# Helical minibinder variants against Haemophilus influenzae NTHI1129

The target is the UPF0270 protein NTHI1129 from Haemophilus influenzae.

Target sequence: MIIPWQELEAETLDNIVESVILREGTDYGIEELSLNQKKQLLLTQIRNGIALIVWSELHESIDIKNKTEFLKQECKEQECQMN

Starting binder: SNPEKIKIIETFIKIIPILVENTIEKYKEKKKEGEDVTIEDLLRAIRKAIRNAIRLAMRILERLQ

Predicted complex (target, then binder):
Amino acid sequence: MIIPWQELEAETLDNIVESVILREGTDYGIEELSLNQKKQLLLTQIRNGIALIVWSELHESIDIKNKTEFLKQECKEQECQMN
Amino acid sequence: SNPEKIKIIETFIKIIPILVENTIEKYKEKKKEGEDVTIEDLLRAIRKAIRNAIRLAMRILERLQ
Repeated sequence: MIIPWQELEAETLDNIVESVILREGTDYGIEELSLNQKKQLLLTQIRNGIALIVWSELHESIDIKNKTEFLKQECKEQECQMN
Repeated sequence: SNPEKIKIIETFIKIIPILVENTIEKYKEKKKEGEDVTIEDLLRAIRKAIRNAIRLAMRILERLQ
């Protein structure tokens, strides 16, 4: 389920983004940035429509996904793309 | 449709505890960093997080009518 970021209050959005960063904080290539810098980068991507906030039913968690990759992942269940 | 609306409600029953937990973790980090935050501050933040989650659910459900 896509969670529209526009319906979130600023504090709620900030806490979601921060919690996702801390959960995935060992991601390669982003560890050079401070928590606040990573947070602002993700917020910009969300506001620009590049990243989506999604509810993952499988993981029962709130995740932030790249929009293009999220749409590809939906097709992957049926092998809509090649093997 | 009613099945879709019920699914949204069930999803928010799972989302609300997550948002509350995030709020509690933020409070703990502030205390660890030496900030002067009270239990009343925490309860106010929790109330706000729950209110926002309910409003979000209501807005999503309105769009499905």

All structures and effects on binding described here are computed predictions, with none measured in a laboratory.

## The middle of the helices and the connecting loop

Round 1: What does A49V do in the binder's second helix, where the alanine has no steady contact with the target?

Prediction: The variant ranks worse than the starting design, which remains the current lead. V49 only grazes target T12, while binder L19 loses its packing against that residue. The branched side chain may disturb the fit nearby in this setting.

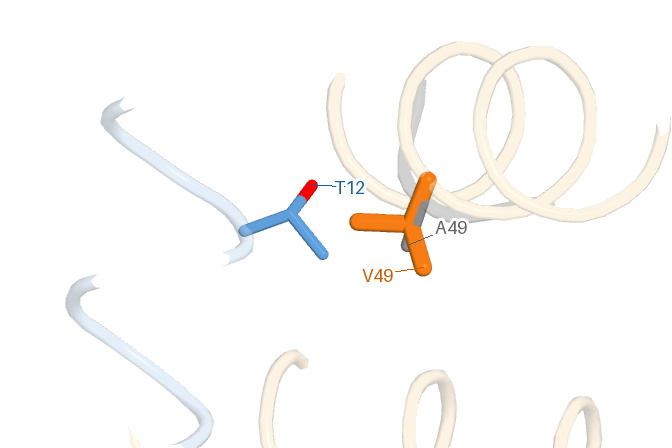
A49V beside target T12, with the old side chain gray, the new one orange and target residues blue. Only one of the repeated predictions is pictured each time, with dashes for its possible hydrogen bonds; only those that persist from model to model count as bonds in the text.

Round 2: Does E35K, a charge reversal at a loop position with no lasting target contact, make a difference?

Prediction: Predicted binding is about the same, and the mutation is not kept. The lysine finds no steady partner either, so charge here probably matters little.

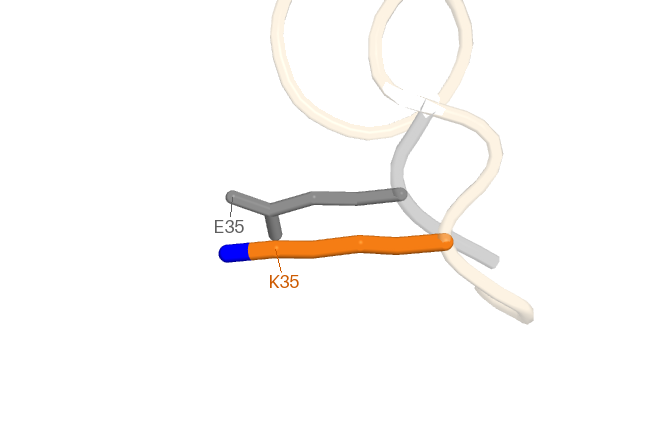
E35K in the binder's loop, with no target residue near enough to be drawn.

## The first helix, from target W55 to E18

Round 3: Binder I18, in the first helix, rests against target W55. What follows from I18G?

Prediction: This is a far poorer predicted binder, and I18 stays. The variant cannot be placed reliably on the target. Glycine removes a hydrophobic side chain and tends to loosen a helix, and either effect could be responsible.

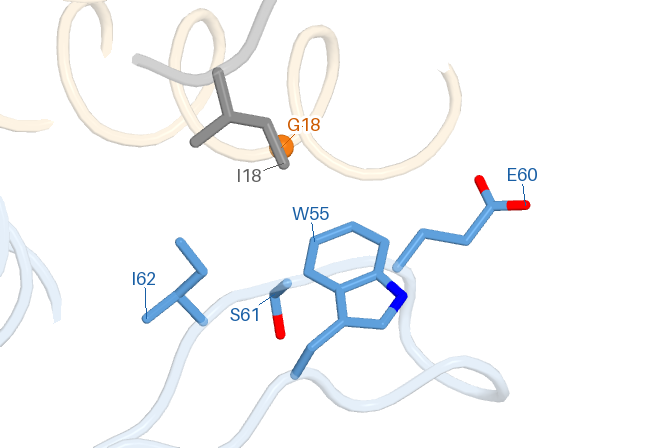
I18G with target W55, E60, S61 and I62.

Round 4: How does E25R fare, given that this first-helix glutamate has no steady partner on the target?

Prediction: It ranks slightly better and becomes the current lead. R25 forms a salt bridge with target E18, lies against E18 and L22, and hydrogen bonds to the backbone of target N15. A long, positive side chain plausibly suits this acidic spot better than a negative one.

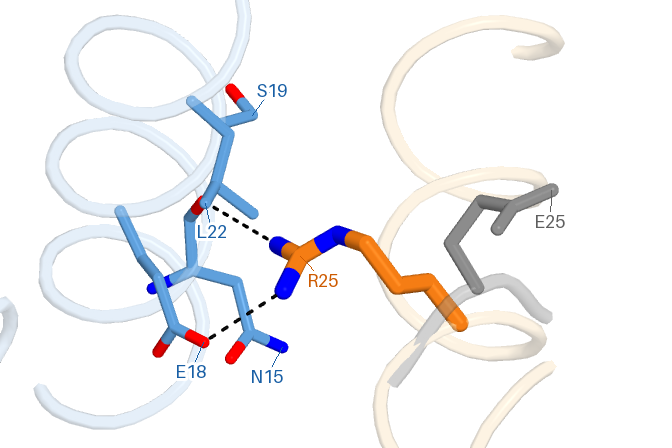
E25R with target N15, E18, S19 and L22.

Round 5: Binder T23, in the same helix, just brushes target N15. What happens with T23A?

Prediction: The ranking is essentially unchanged, so the current lead keeps T23. Alanine brushes target N15 too, suggesting that the threonine hydroxyl adds little.

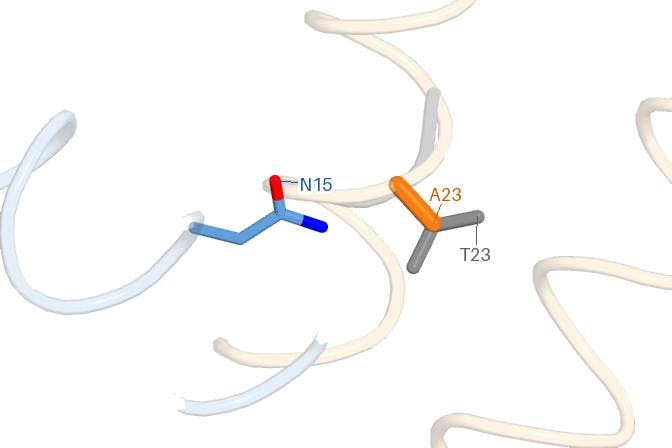
T23A next to target N15.

Round 6: What about T11I, at a first-helix threonine that leans on target W55?

Prediction: Predicted binding is probably weaker, and the variant is set aside. I11 meets both M1 and W55 of the target, but binder N52 loses its hydrogen bond to target T12 and binder N22 its packing against target N15. The local gain may come at a cost elsewhere.

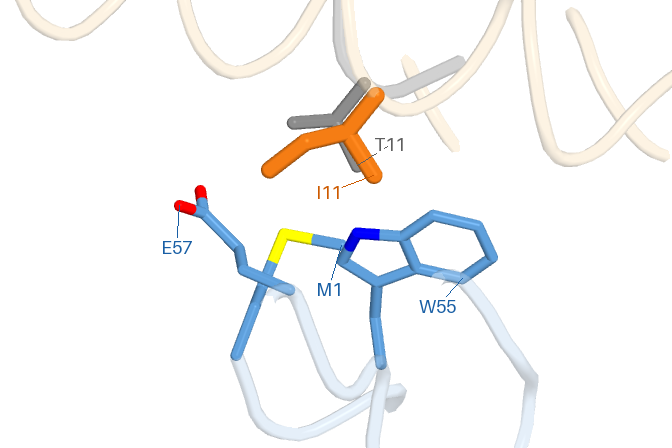
T11I with target M1, W55 and E57.

Round 7: Binder E29, late in the first helix, sits near the equally negative target E18. What is the effect of E29Y?

Prediction: The mutation is expected to reduce affinity and is dropped. The like-charge pairing disappears, but tyrosine makes no steady contact, and binder R25 loses its salt bridge to target E18 and its packing against L22. Those losses may outweigh any relief from repulsion.

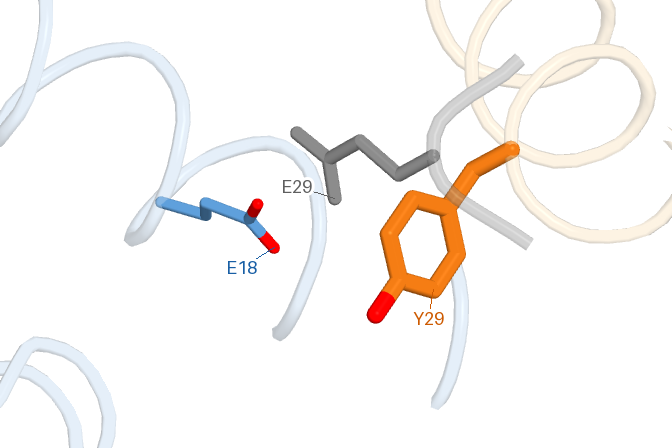
E29Y near target E18.

## The second helix and its neighbours, around target P4 to T12

Round 8: Binder R59, in the second helix, lies against target E7 and forms a salt bridge with it. How does R59H compare?

Prediction: Predicted binding is stronger, and this variant takes over as the current lead. Histidine keeps the packing against target E7 without the salt bridge. A more compact residue may sit more easily here, though the contacts do not explain the gain.

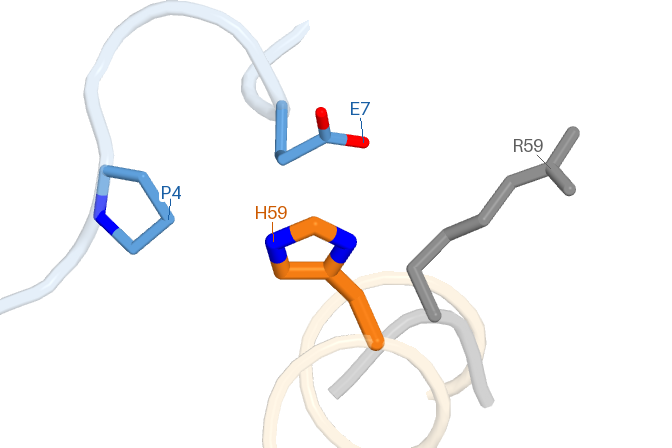
R59H with target P4 and E7.

Round 9: In the current lead, T11 rests on target W55, T23 grazes target N15, A49 has no steady contact, and L56 meets target I3, P4 and E7. What does T11I/T23I/A49V/L56V do?

Prediction: The combination is predicted to improve binding, and all four mutations are carried forward. I11 contacts target M1, W55 and E57, while V56 retains target P4 and E7. I23 lightly touches target E11 and N15, and V49 target T12.

No single mutation can take the credit. On earlier leads, A49V alone ranks worse and T11I probably does, so their effects may depend on the surrounding residues.

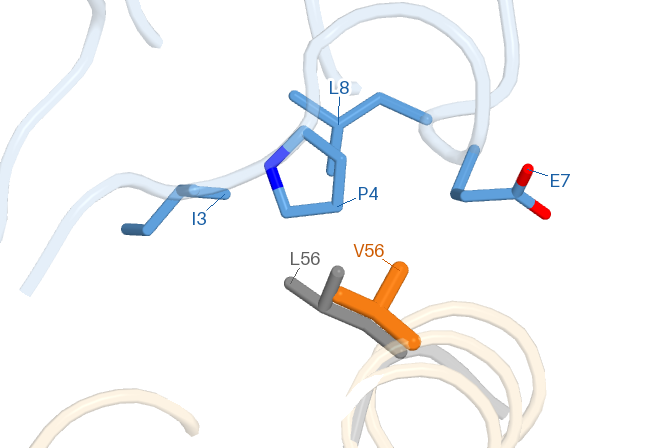
L56V, one of the round's mutations, with target I3, P4, E7 and L8.

Round 10: Binder R55, in the second helix, makes only glancing contact with target E9. What comes of R55A?

Prediction: It ranks far worse, so R55 is retained. Alanine has no steady target contact, and binder F12 and L19 lose their packing against target M1 and T12, respectively. The arginine may help by offsetting nearby negative charge, since its direct contact seems too slight to explain the drop.

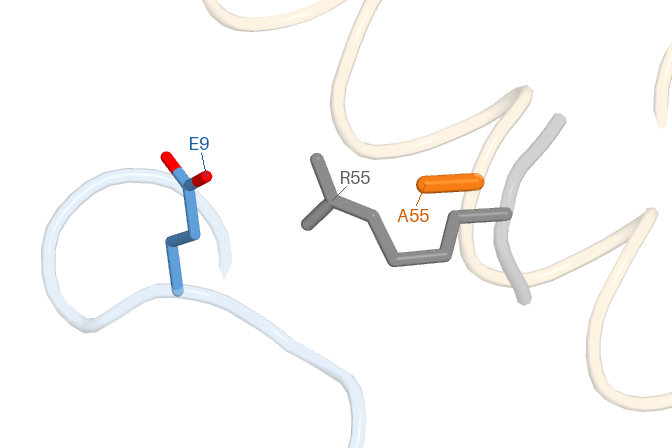
R55A near target E9.

Round 11: What does V49L change, where the binder's valine just reaches target T12?

Prediction: Predicted binding is much weaker, and valine stays. Leucine only skims target T12 and N15, while binder L19 loses its packing against T12 and binder R25 its salt bridge to target E18. Room here seems limited, with valine tolerated in some settings and leucine perhaps too bulky.

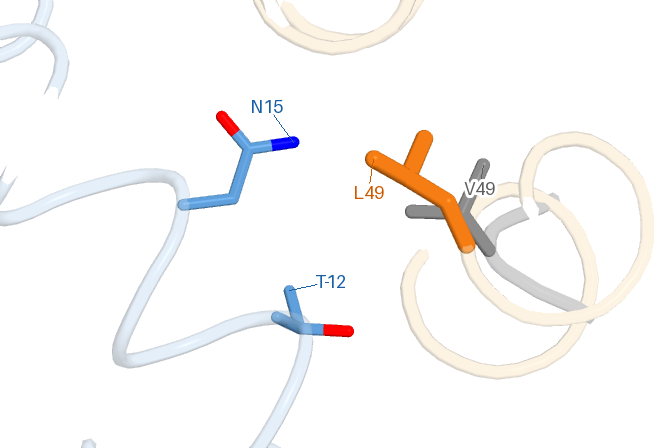
V49L with target T12 and N15.

## Polar and nonpolar contacts across both helices

Round 12: Binder N22, in the first helix, sits against target N15. How does N22S rank?

Prediction: It ranks far worse and is not adopted. Serine makes only faint contact with target N15 and S19, and binder L19 and R25 lose some of their packing. It may be too short to fill the asparagine's place.

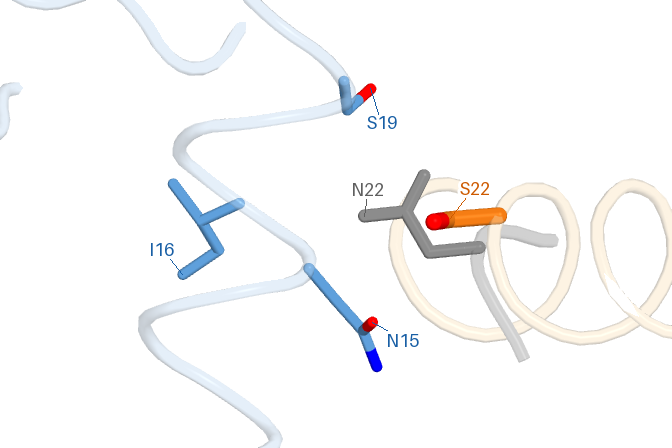
N22S with target N15, I16 and S19.

Round 13: Binder K7 and K26 form salt bridges with target E57 and E18, respectively, while L19 meets target T12 and I16 and H59 meets target E7. What results from K7R/L19A/K26Q/H59R?

Prediction: The set is expected to reduce affinity sharply and is discarded. No dependable bound arrangement emerges. Shrinking L19, removing the charge at K26 and reversing R59H could each contribute, but their effects cannot be separated.

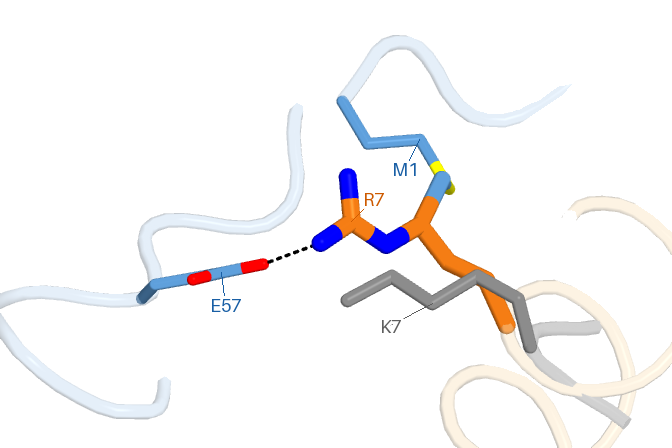
K7R with target M1 and E57, the old binder overlaid on the new pose.

Round 14: Binder I11 contacts target M1, W55 and E57; L19 contacts target T12 and I16; E29 lies near target E18; and V56 contacts target P4 and E7. What about I11K/L19Y/E29H/V56S?

Prediction: This is a much poorer predicted binder, and the current lead stands. Its position on the target is too uncertain to assign contacts. Making two hydrophobic contact residues polar and enlarging a third plausibly spoils the fit, though no one mutation can be blamed.

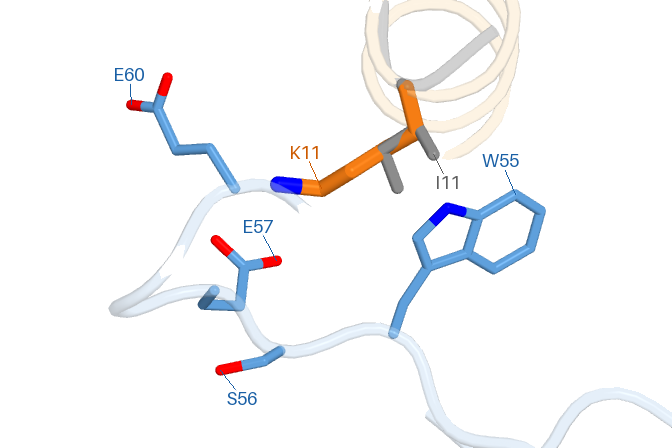
I11K with target W55, S56, E57 and E60, the old binder superimposed on the new pose.

Round 15: Early in the first helix, binder K7 forms a salt bridge with target E57. What does K7Y do?

Prediction: Expected affinity hardly moves, and K7 remains. Tyrosine hydrogen bonds to target E57, which may make up for the missing charge pair.

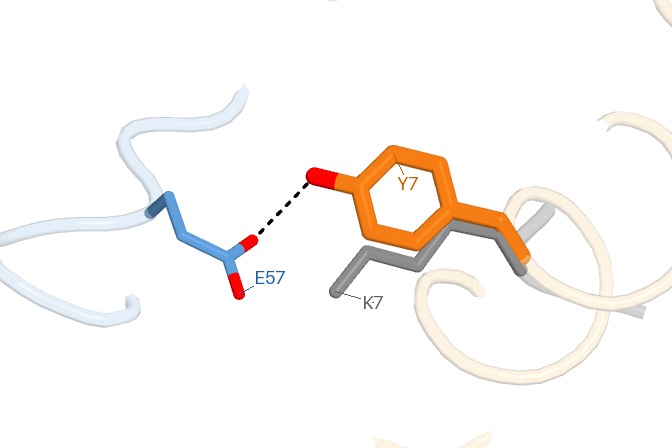
K7Y beside target E57.

Round 16: Binder K14 lies along target W55 and forms a salt bridge with E60; N22 meets target N15; K48 meets target E9; and V56 meets target P4 and E7. How does K14Y/N22T/K48T/V56N fare?

Prediction: The combination is predicted to impair binding severely and is left behind. The model settles on no trustworthy complex. Losing two positive charges beside acidic target residues may hurt, as may the changes at binder positions 22 and 56, but the cause is not isolated.

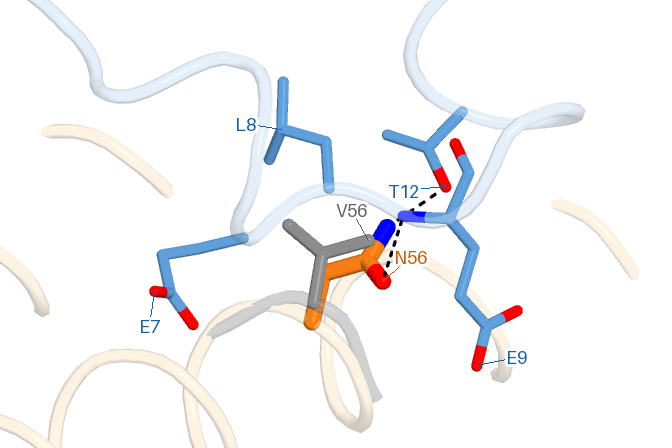
V56N with target E7, L8, E9 and T12, the old binder laid over the new pose.

Round 17: What happens with K48R, where the second-helix lysine rests against target E9?

Prediction: The variant ranks about level with the current lead, which is kept. Arginine forms a salt bridge with target E11 in place of the E9 packing. Either positive residue appears to suit this acidic stretch.

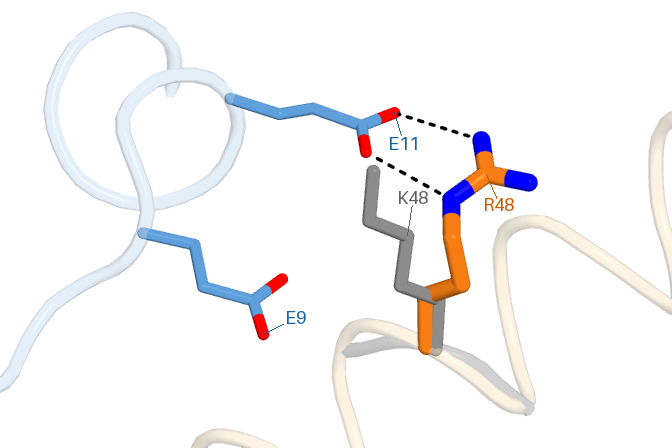
K48R with target E9 and E11.

## Packing around target M1, P4 and W55

Round 18: Near the end of the second helix, binder I60 nestles against target M1 and P4. What is the effect of I60F?

Prediction: Predicted binding is far weaker, so isoleucine stays. Phenylalanine touches the same target residues, yet binder L19, N22 and R25 lose their packing against target T12, N15 and L22, respectively. The larger ring may shift how the whole binder sits.

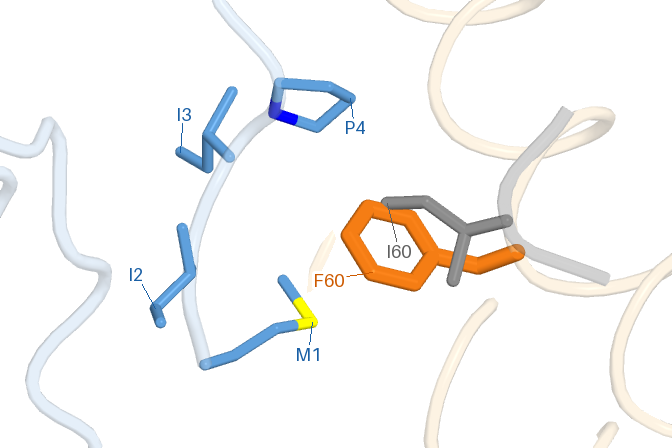
I60F with target M1, I2, I3 and P4.

Round 19: What does I18M do at the first-helix isoleucine that presses against target W55?

Prediction: It ranks far worse and is not carried forward. Methionine contacts target S19 and I62 instead of W55, and binder F12 loses its packing against target M1. Together with I18G, this suggests that isoleucine's shape matters and that being hydrophobic is not enough.

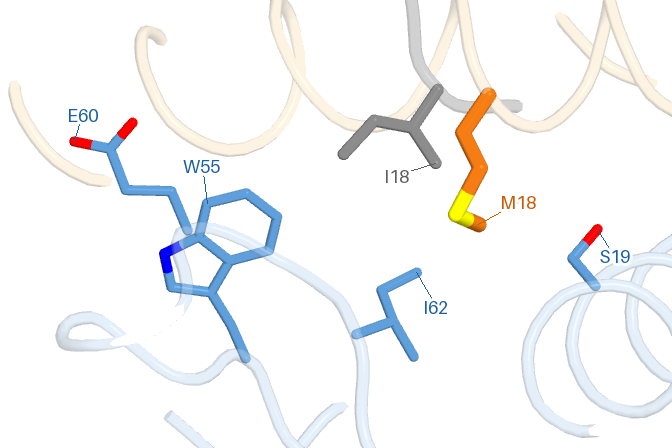
I18M with target S19, W55, E60 and I62.

## The interface as a whole

The best design is the one from round 9. It carries T11I/T23I/E25R/A49V/L56V/R59H, ranks far better than the start, and has a confidently predicted interface.

Final binder: SNPEKIKIIEIFIKIIPILVENIIRKYKEKKKEGEDVTIEDLLRAIRKVIRNAIRVAMHILERLQ

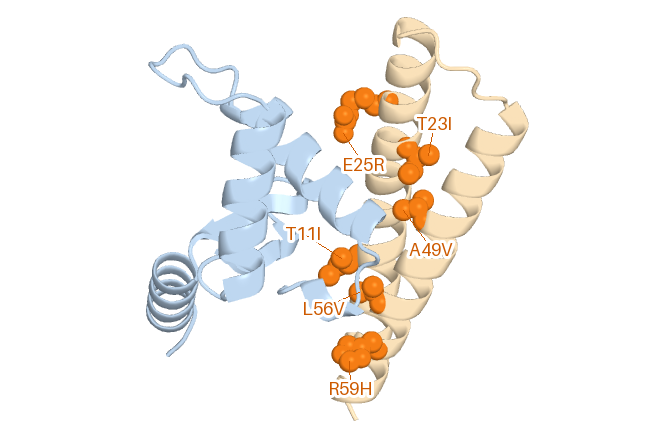
The final complex, with the target pale blue, the binder pale orange and side chains that differ from the start as orange spheres.

The predictions favor a binder whose first helix presents a closely fitted hydrophobic face. Binder I11, I15 and I18 gather around target W55, I11 and F12 cover target M1, and L19 meets target T12 and I16. On the second helix, V56 and I60 lie against target P4. The clearest single-mutation evidence on these surfaces supports isoleucine at positions 18 and 60.

Around that face, the favored design sets positive side chains beside the target's glutamates: K7 by target E57, K14 by target E60, R25 and K26 by target E18, and K48 and R55 near target E9. Binder N22 fits against target N15, and binder N52, never varied, hydrogen bonds to target T12 and the backbone of E7 and E9. Salt bridges are not always preferred, since histidine outranks arginine at binder position 59 and tyrosine matches lysine at 7.

The predictions disfavor glycine or methionine at binder position 18, serine at 22, tyrosine at 29, leucine at 49, alanine at 55 and phenylalanine at 60. They favor side chains that preserve the fit of both helices, even at positions that scarcely reach the target.